# Editing a minibinder against a HindI endonuclease subunit-like domain

The target is a bacterial protein containing a type I restriction enzyme HindI endonuclease subunit-like C-terminal domain.

Target sequence: MSSRGAAFRASFNASAYQRGEKLGLTEEEAAFYDALGTNDSAVQALGDENLRFIAQELTRAIRENVTIDWTEREAVRARLRVMVKRILRKYGYPPDKQEAATRTVLEQAEVLCAEWAE

Starting binder sequence: SERERRLRLEERGVEEMRRRILRAAERVREEAEREGPGAVSPSELRTRLVLAIARQFDAFAERYADVFSEEELDRVFDGVAELVSEIIAAAQ

This is the structural model for those sequences.
């Protein structure tokens, strides 16, 4: 891990670890939970527990796909988009908010994928 | 035509998926009622519904993996999205 990556990871770890500990989520899961919860209607429709579950499922699915084919970044991004949208749909995320949430989740996933590649 | 045949198959897929979702939701509600009036909070009922329905998505995809393309499965699942939203909202 580069010195710049180490400093970022340490700062991210402290903040996300505290949120994750309160919610029972790892650092990465907490990041996706936060991304999903920016939509107030989703929080009202699903509640904290279901958003936490979706975040856990997204984290697992994304990690499994990132480690398989890192060198084809555009192909990885396309696969992640399909997978994220399928997960949101499967767990009842509000249909009218799925596109916006998919975009936000993908932005977070790109950050995490870049950290994992280093 | 083959296109018409595929579209009719998708429509039957949506109908089957709707039935699976409605039956799963009914089972969840019946189980909650058997626990006693007020024993299961609206929040807990919602969680049970979300998870039970999600299992139906997985089961359908597994059962019909050799019938529908991935794009067709996505369209079937899109076809039930409003039903899922309504069931979850009704648990409030």
């Amino acid at each position: 891990m580069s010195s710049r990556g180490a400093a970022f990871r340490a700062s991210f770890n402290a903040s996300a670890y505290q949120r994750g500990e309160k919610l029972g989520l790892t650092e990465e899961e907490a990041a996706f939970y936060d991304a999903l919860g920016t939509n107030d209607s989703a929080v009202q429709a699903l509640g904290d527990e279901n958003l936490r579950f979706i975040a856990q499922e997204l984290t697992r699915a994304i990690r499994e796909n990132v480690t398989i084919d890192w060198t084809e970044r555009e192909a990885v991004r396309a696969r992640l988009r399909v997978m994220v949208k399928r997960i949101l749909r499967k767990y009842g995320y509000p249909p009218d908010k799925q596109e916006a949430a998919t975009r936000t989740v993908l932005e977070q996933a790109e950050v995490l994928c870049a950290e994992w590649a280093e | 035509s083959e296109r018409e045949r595929r579209l009719r198959l998708e429509e039957r897929g949506v109908e089957e998926m709707r039935r699976r979702i409605l039956r799963a939701a009914e089972r969840v509600r019946e189980e909650a009622e058997r626990e006693g009036p007020g024993a299961v909070s609206p929040s807990e009922l919602r969680t049970r519904l979300v998870l039970a329905i999600a299992r139906q998505f997985d089961a359908f995809a597994e059962r019909y993996a050799d019938v529908f393309s991935e794009e067709e499965l996505d369209r079937v699942f899109d076809g039930v999205a409003e039903l899922v939203s309504e069931i979850i909202a009704a648990a409030q």

Every structure and outcome here is computed, and none rests on a binding measurement.

## V50N + D58Y + F77Y

Should the binder carry V50N + D58Y + F77Y, its predicted affinity falls far below that of the starting design, the first baseline. In that design, binder V50 packs against target N50 and Y91, binder D58 forms a salt bridge with target K90, and binder F77 lies against target R89. The variant cannot be placed reliably, so its new contacts are unknown. Lost charge pairing and added polarity are both plausible causes.

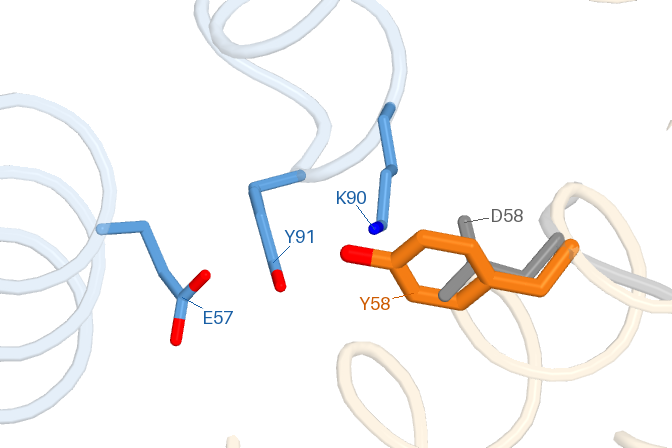
D58Y overlaid on the baseline pose near target E57, K90 and Y91, with the old side chain gray, the new one orange and target residues blue. These views use one predicted model apiece and draw its polar contacts as dashes; the text goes by what most predictions agree on, which may be fewer bonds.

## D58N + S85K + I88K

Swap in D58N + S85K + I88K and the model gives a much weaker binder, with no dependable pose. Asparagine keeps the shape of D58 but lacks the charge that attracts target K90. The lysines put positive charges where the binder's third helix meets the nonpolar target residues P95 and L46.

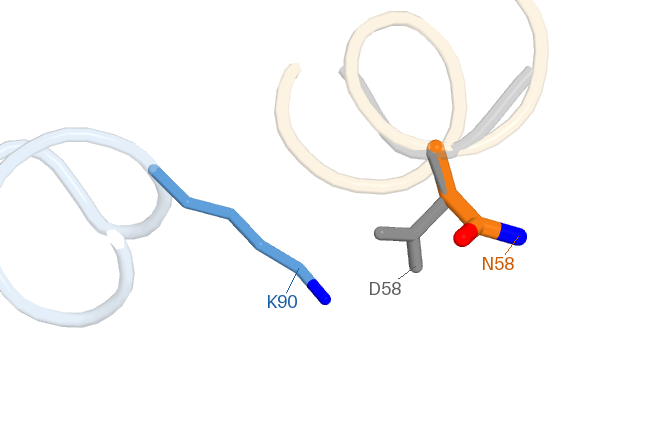
D58N overlaid on the baseline pose beside target K90.

## A54G + D58Y + E82N

For A54G + D58Y + E82N, computed affinity is far lower than the baseline's, and the docking is uncertain. Glycine removes the methyl group that A54 sets against target K90 and Y91, and may loosen the binder's second helix. D58Y again gives up the salt bridge, while E82 only grazes target P95 to begin with.

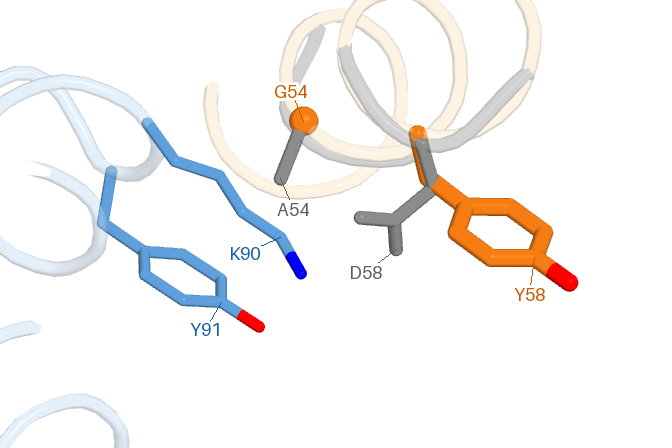
D58Y and A54G overlaid on the baseline pose near target K90 and Y91.

## T47Y + V50Q + D58E

With T47Y + V50Q + D58E, affinity is expected to drop steeply, and no clear pose emerges. T47 only brushes target E49 and N50. Glutamine puts a longer, polar group in valine's place against target Y91. Glutamate retains the charge facing target K90, so keeping that charge is evidently not enough to protect this combination.

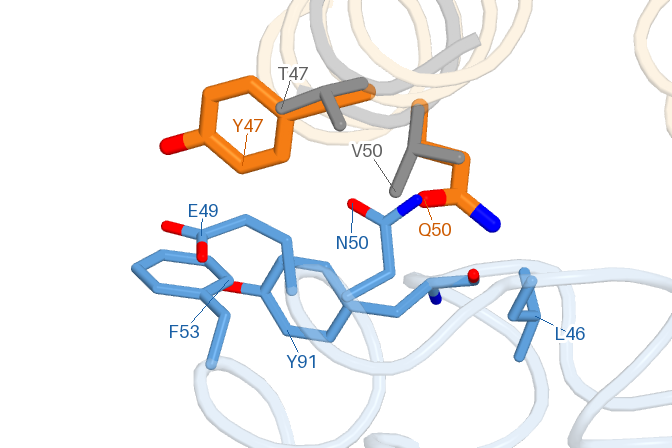
V50Q and T47Y overlaid on the baseline pose near target L46, E49, N50, F53 and Y91.

## T47A + F57I + A81H

Introduce T47A + F57I + A81H and the binder ends up far weaker in the prediction, without a trustworthy pose. Isoleucine replaces the F57 ring that rests on target K90, which may cost packing. T47 and A81 scarcely reach the target, so their old contacts explain little.

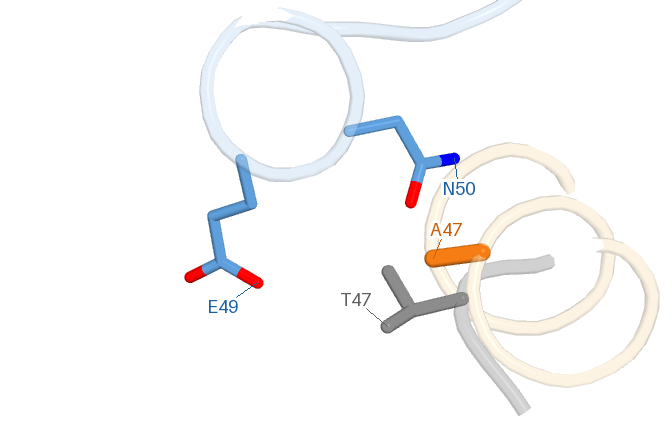
T47A beside target E49 and N50.

## T47Y + L51M + E82W

For T47Y + L51M + E82W, predicted affinity is higher than the baseline's. Y47 packs against target E49, which threonine hardly reached. M51 keeps leucine's contact with target F53 and adds Y91, as suits a flexible, nonpolar chain among aromatic rings. W82 covers target P95 and D96, where glutamate only skimmed the proline.

Binder R46 stops packing on target L46 but keeps its hydrogen bond to that residue's backbone. The broader packing probably outweighs this loss, although no single edit can take the credit. All three edits enter the new baseline.

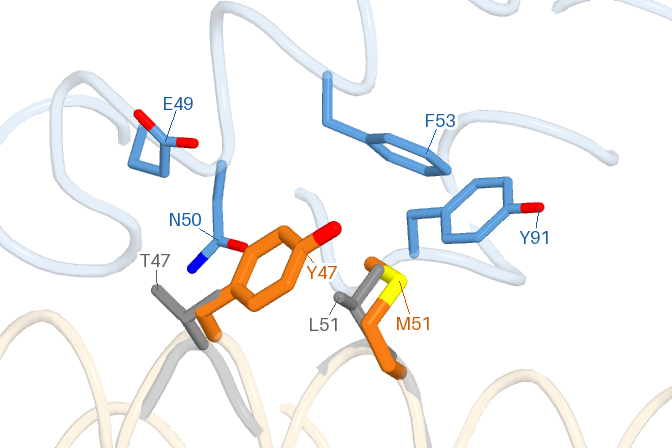
T47Y and L51M with target E49, N50, F53 and Y91.

## V50Y + E70T + S85E

Should the binder take on V50Y + E70T + S85E, its modelled affinity falls sharply and its placement becomes uncertain. Tyrosine may be too large for valine's spot against target N50 and Y91. Threonine cannot replace the salt bridge from E70 to target R86, and S85E brings a charge next to target P95.

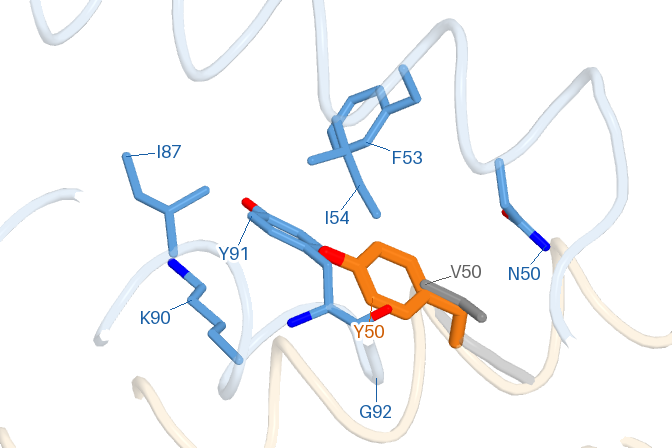
V50Y overlaid on the baseline pose among target N50, F53, K90 and Y91.

## S43N + M51L + F77V

Swap in S43N + M51L + F77V and the predicted result is a much weaker binder with no settled pose. S43 has only slight contact with target E49. M51L restores the leucine that reached target F53 but not Y91. Since the starting design docks with that leucine, suspicion falls more on F77V, which offers target R89 less surface and suits a helix poorly.

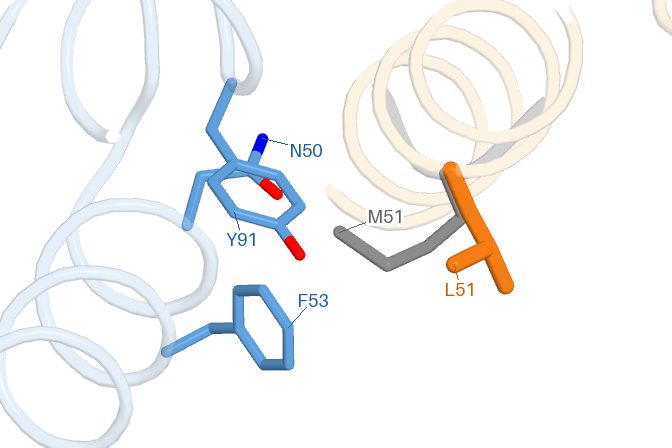
M51L overlaid on the baseline pose near target N50, F53 and Y91.

## Y47Q + D58F + F77Y

The variant Y47Q + D58F + F77Y has far lower computed affinity than the baseline, and its pose is unresolved. It removes both the ring lying on target E49 and the carboxylate paired with target K90. F77Y keeps a ring for target R89 but adds a hydroxyl that may be hard to accommodate.

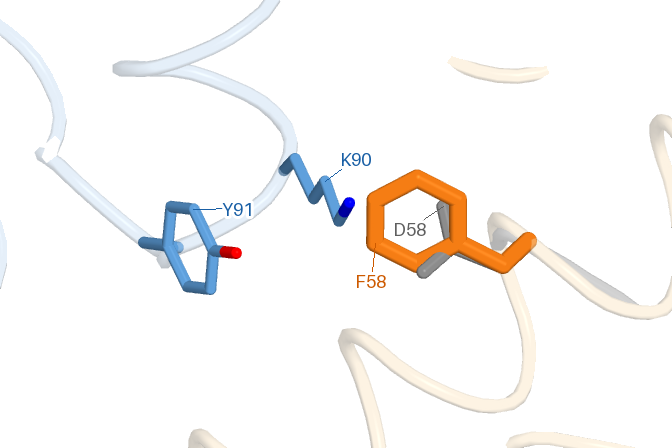
D58F overlaid on the baseline pose beside target K90 and Y91.

## M51I + E70Y + D78I

If the binder carries M51I + E70Y + D78I, its affinity is predicted to fall a long way, with no reliable docking. E70 and D78 form salt bridges with target R86 and R89, respectively, and neither replacement can balance an arginine's charge. Branched isoleucine may also lack methionine's reach across target F53 and Y91.

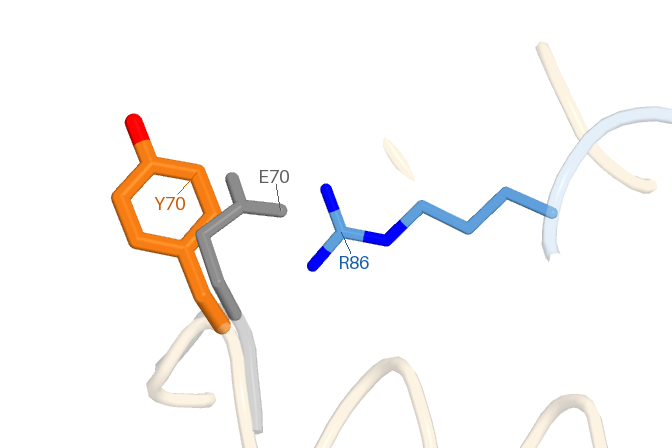
E70Y overlaid on the baseline pose beside target R86.

## V50I + A54M + A81I

Put in V50I + A54M + A81I and the binder comes out far weaker in the model, lacking a credible pose. Each edit enlarges a small nonpolar side chain already in contact: V50 with target N50 and Y91, A54 with target K90 and Y91, and A81 with target P95. No charge changes, so crowding is a reasonable inference.

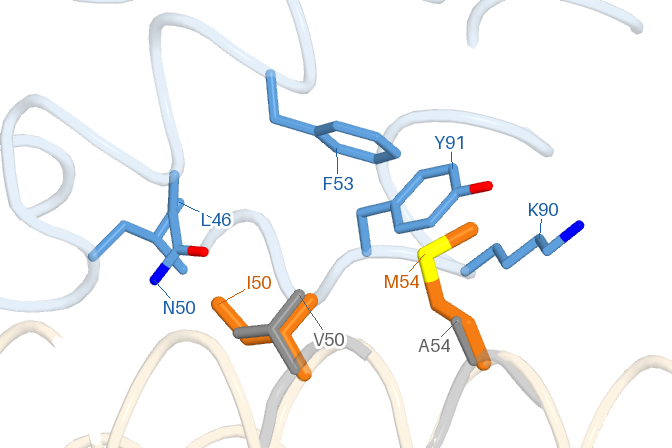
A54M and V50I overlaid on the baseline pose near target L46, N50, F53, K90 and Y91.

## R46I + A54F + D78Y

For R46I + A54F + D78Y, expected affinity is much lower than the baseline's, and no firm pose is found. Isoleucine's side chain cannot supply arginine's hydrogen bond to the target L46 backbone. Phenylalanine needs far more room than alanine against target K90 and Y91, and D78Y forfeits a salt bridge to target R89.

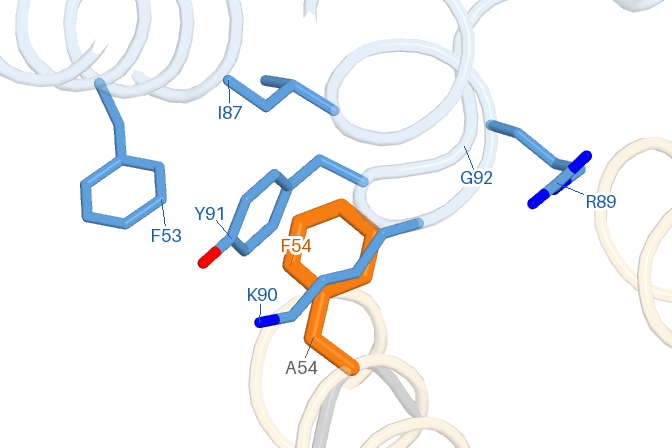
A54F overlaid on the baseline pose near target F53, R89, K90 and Y91.

## M51T + D74W + F77Y

Should the binder carry M51T + D74W + F77Y, its predicted affinity drops heavily and its pose is left in doubt. D74 pairs with both R86 and R89 of the target, a role that neutral tryptophan cannot fill. Threonine is short and polar for the contact with target F53 and Y91, and F77Y again alters the ring facing target R89.

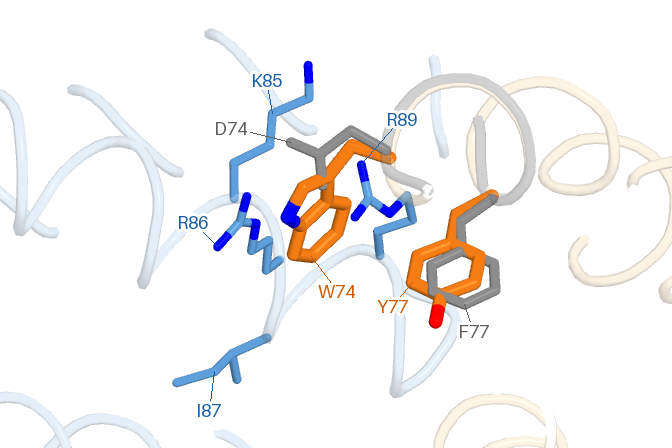
D74W and F77Y overlaid on the baseline pose near target K85, R86 and R89.

## R46M + A54E + D58T

Swap in R46M + A54E + D58T and the computation gives a far weaker binder that it cannot place with confidence. Methionine lacks the donor for the hydrogen bond to the target L46 backbone. The other edits move the negative charge near target K90 from binder position 58 to 54, where only a methyl group sat before.

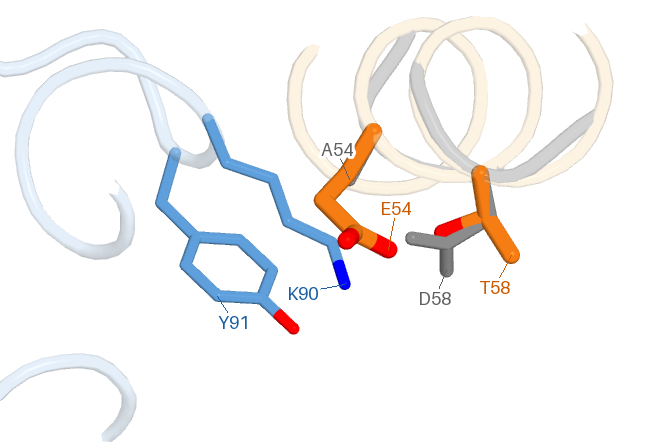
A54E and D58T overlaid on the baseline pose beside target K90 and Y91.

## A54E + D58K + E70I

For A54E + D58K + E70I, predicted affinity is far lower than the baseline's. E54 packs on target K90 and forms a salt bridge with it, but loses alanine's contact with target Y91 and approaches the like charge of target E57. K58 and I70 make no lasting contact, giving up the bridges to target K90 and R86.

The binder shifts: its D74 and D78 gain bridges to target K85, and its V50 meets target K90. Meanwhile binder Y47, V50 and M51 leave target E49, N50 and F53, respectively. The new charge pairs apparently do not repay what is lost.

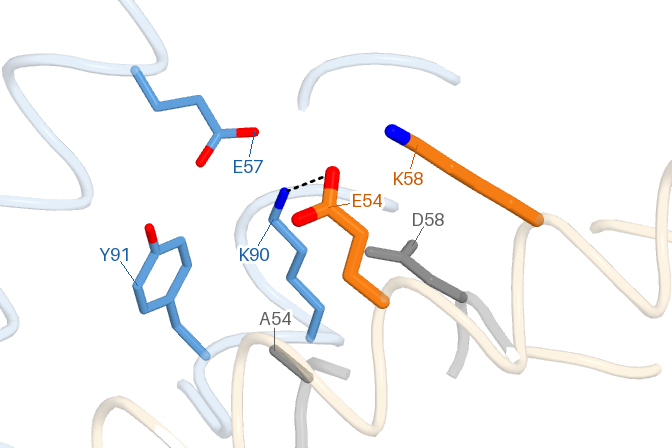
A54E and D58K with target E57, K90 and Y91.

## Y47H + F77M + S85Y

With Y47H + F77M + S85Y, the binder's predicted affinity rises above the baseline's. H47 keeps tyrosine's packing on target E49, adds target F53 and hydrogen-bonds to target N50, using both the surface and the polarity of its ring. Y85 spreads over target A45, P94 and P95, where serine met only P95. Aromatic faces generally pack well on prolines.

M77 preserves the contact with target R89, and binder F57, D74 and D78 now pack on that arginine too, perhaps because methionine's flexibility lets them settle closer. The gain belongs to the three edits together, and all pass into the new baseline.

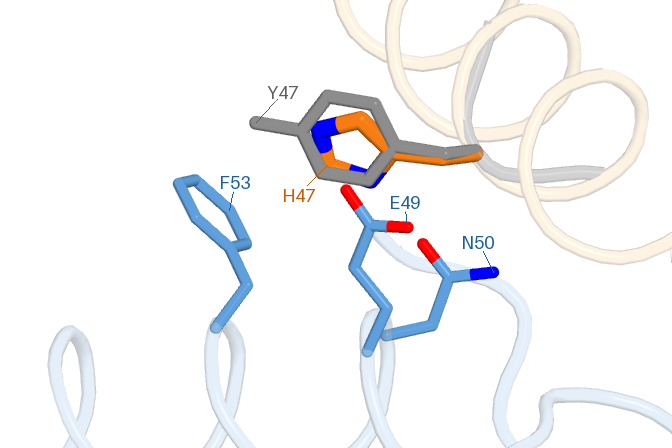
Y47H with target E49, N50 and F53.

## A54L + W82V + A89L

Add A54L + W82V + A89L and the binder is expected to end up much weaker, with no convincing pose. Leucine may overfill alanine's space against target K90 and Y91, while valine offers target P95 and D96 much less surface than tryptophan. Binder A89 only grazes target A45, so its role is unclear.

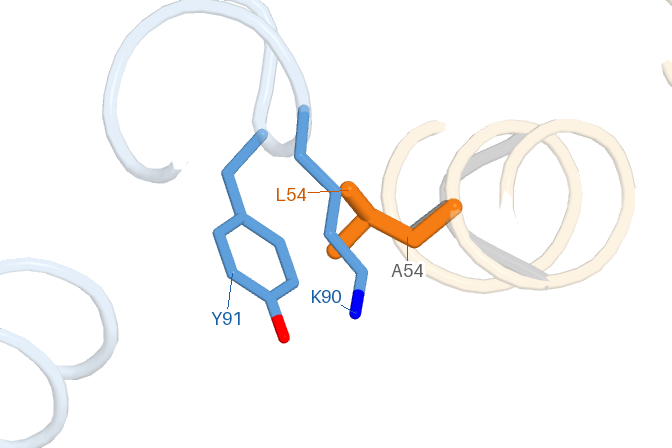
A54L overlaid on the baseline pose beside target K90 and Y91.

## R46M + A81R + A89P

The variant R46M + A81R + A89P has far lower modelled affinity than the baseline, and its docking is indeterminate. R46M removes the hydrogen bond donor for the target L46 backbone. A81R puts a long, charged chain where alanine fits against target P95, and proline may disrupt the end of the binder's third helix near target A45.

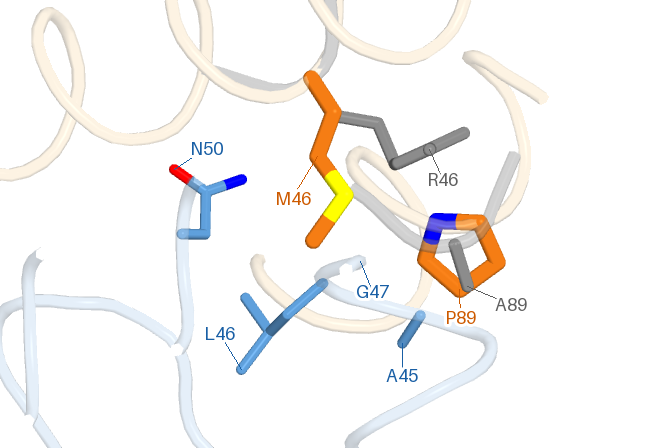
R46M and A89P overlaid on the baseline pose near target A45, L46, G47 and N50.

## The resulting design

The best design comes from Y47H + F77M + S85Y and differs from the start by T47H + L51M + F77M + E82W + S85Y. It is predicted to bind more strongly than the start, with a confidently modelled interface, although binder E44 sits near the like charge of target E49.

Final binder sequence: SERERRLRLEERGVEEMRRRILRAAERVREEAEREGPGAVSPSELRHRLVMAIARQFDAFAERYADVFSEEELDRVMDGVAWLVYEIIAAAQ

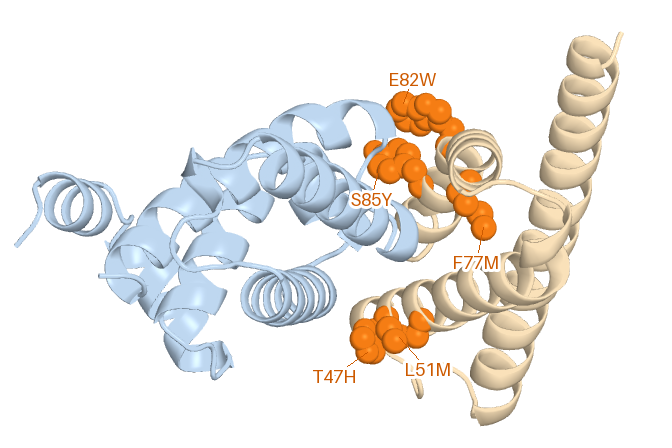
The final complex, with the target pale blue, the binder pale orange and side chains that differ from the start as orange spheres.

## What this target wants from a binder

The predictions favor acidic side chains facing the target's basic patch: binder D58 for target K90, and binder E70, D74 and D78 for target R86 and R89. They also favor compact, nonpolar binder V50 and A54 against target Y91, and A81 against target P95. Binder R46 supplies a hydrogen bond to the target L46 backbone, while binder F57 and I88 provide nonpolar packing.

Around these, the favored additions extend contact. Histidine at binder position 47 serves target E49, N50 and F53. Flexible methionines at 51 and 77 meet the target's F53 and Y91 rings and its R89, respectively. Large aromatics at 82 and 85 cover the target's surface around P95.

The predictions argue against removing the acids or R46, enlarging binder positions 50, 54 and 81, or placing charges at 85 and 88. Because edits always come in combination, these preferences are inferred from patterns across variants, and no single edit's effect is isolated.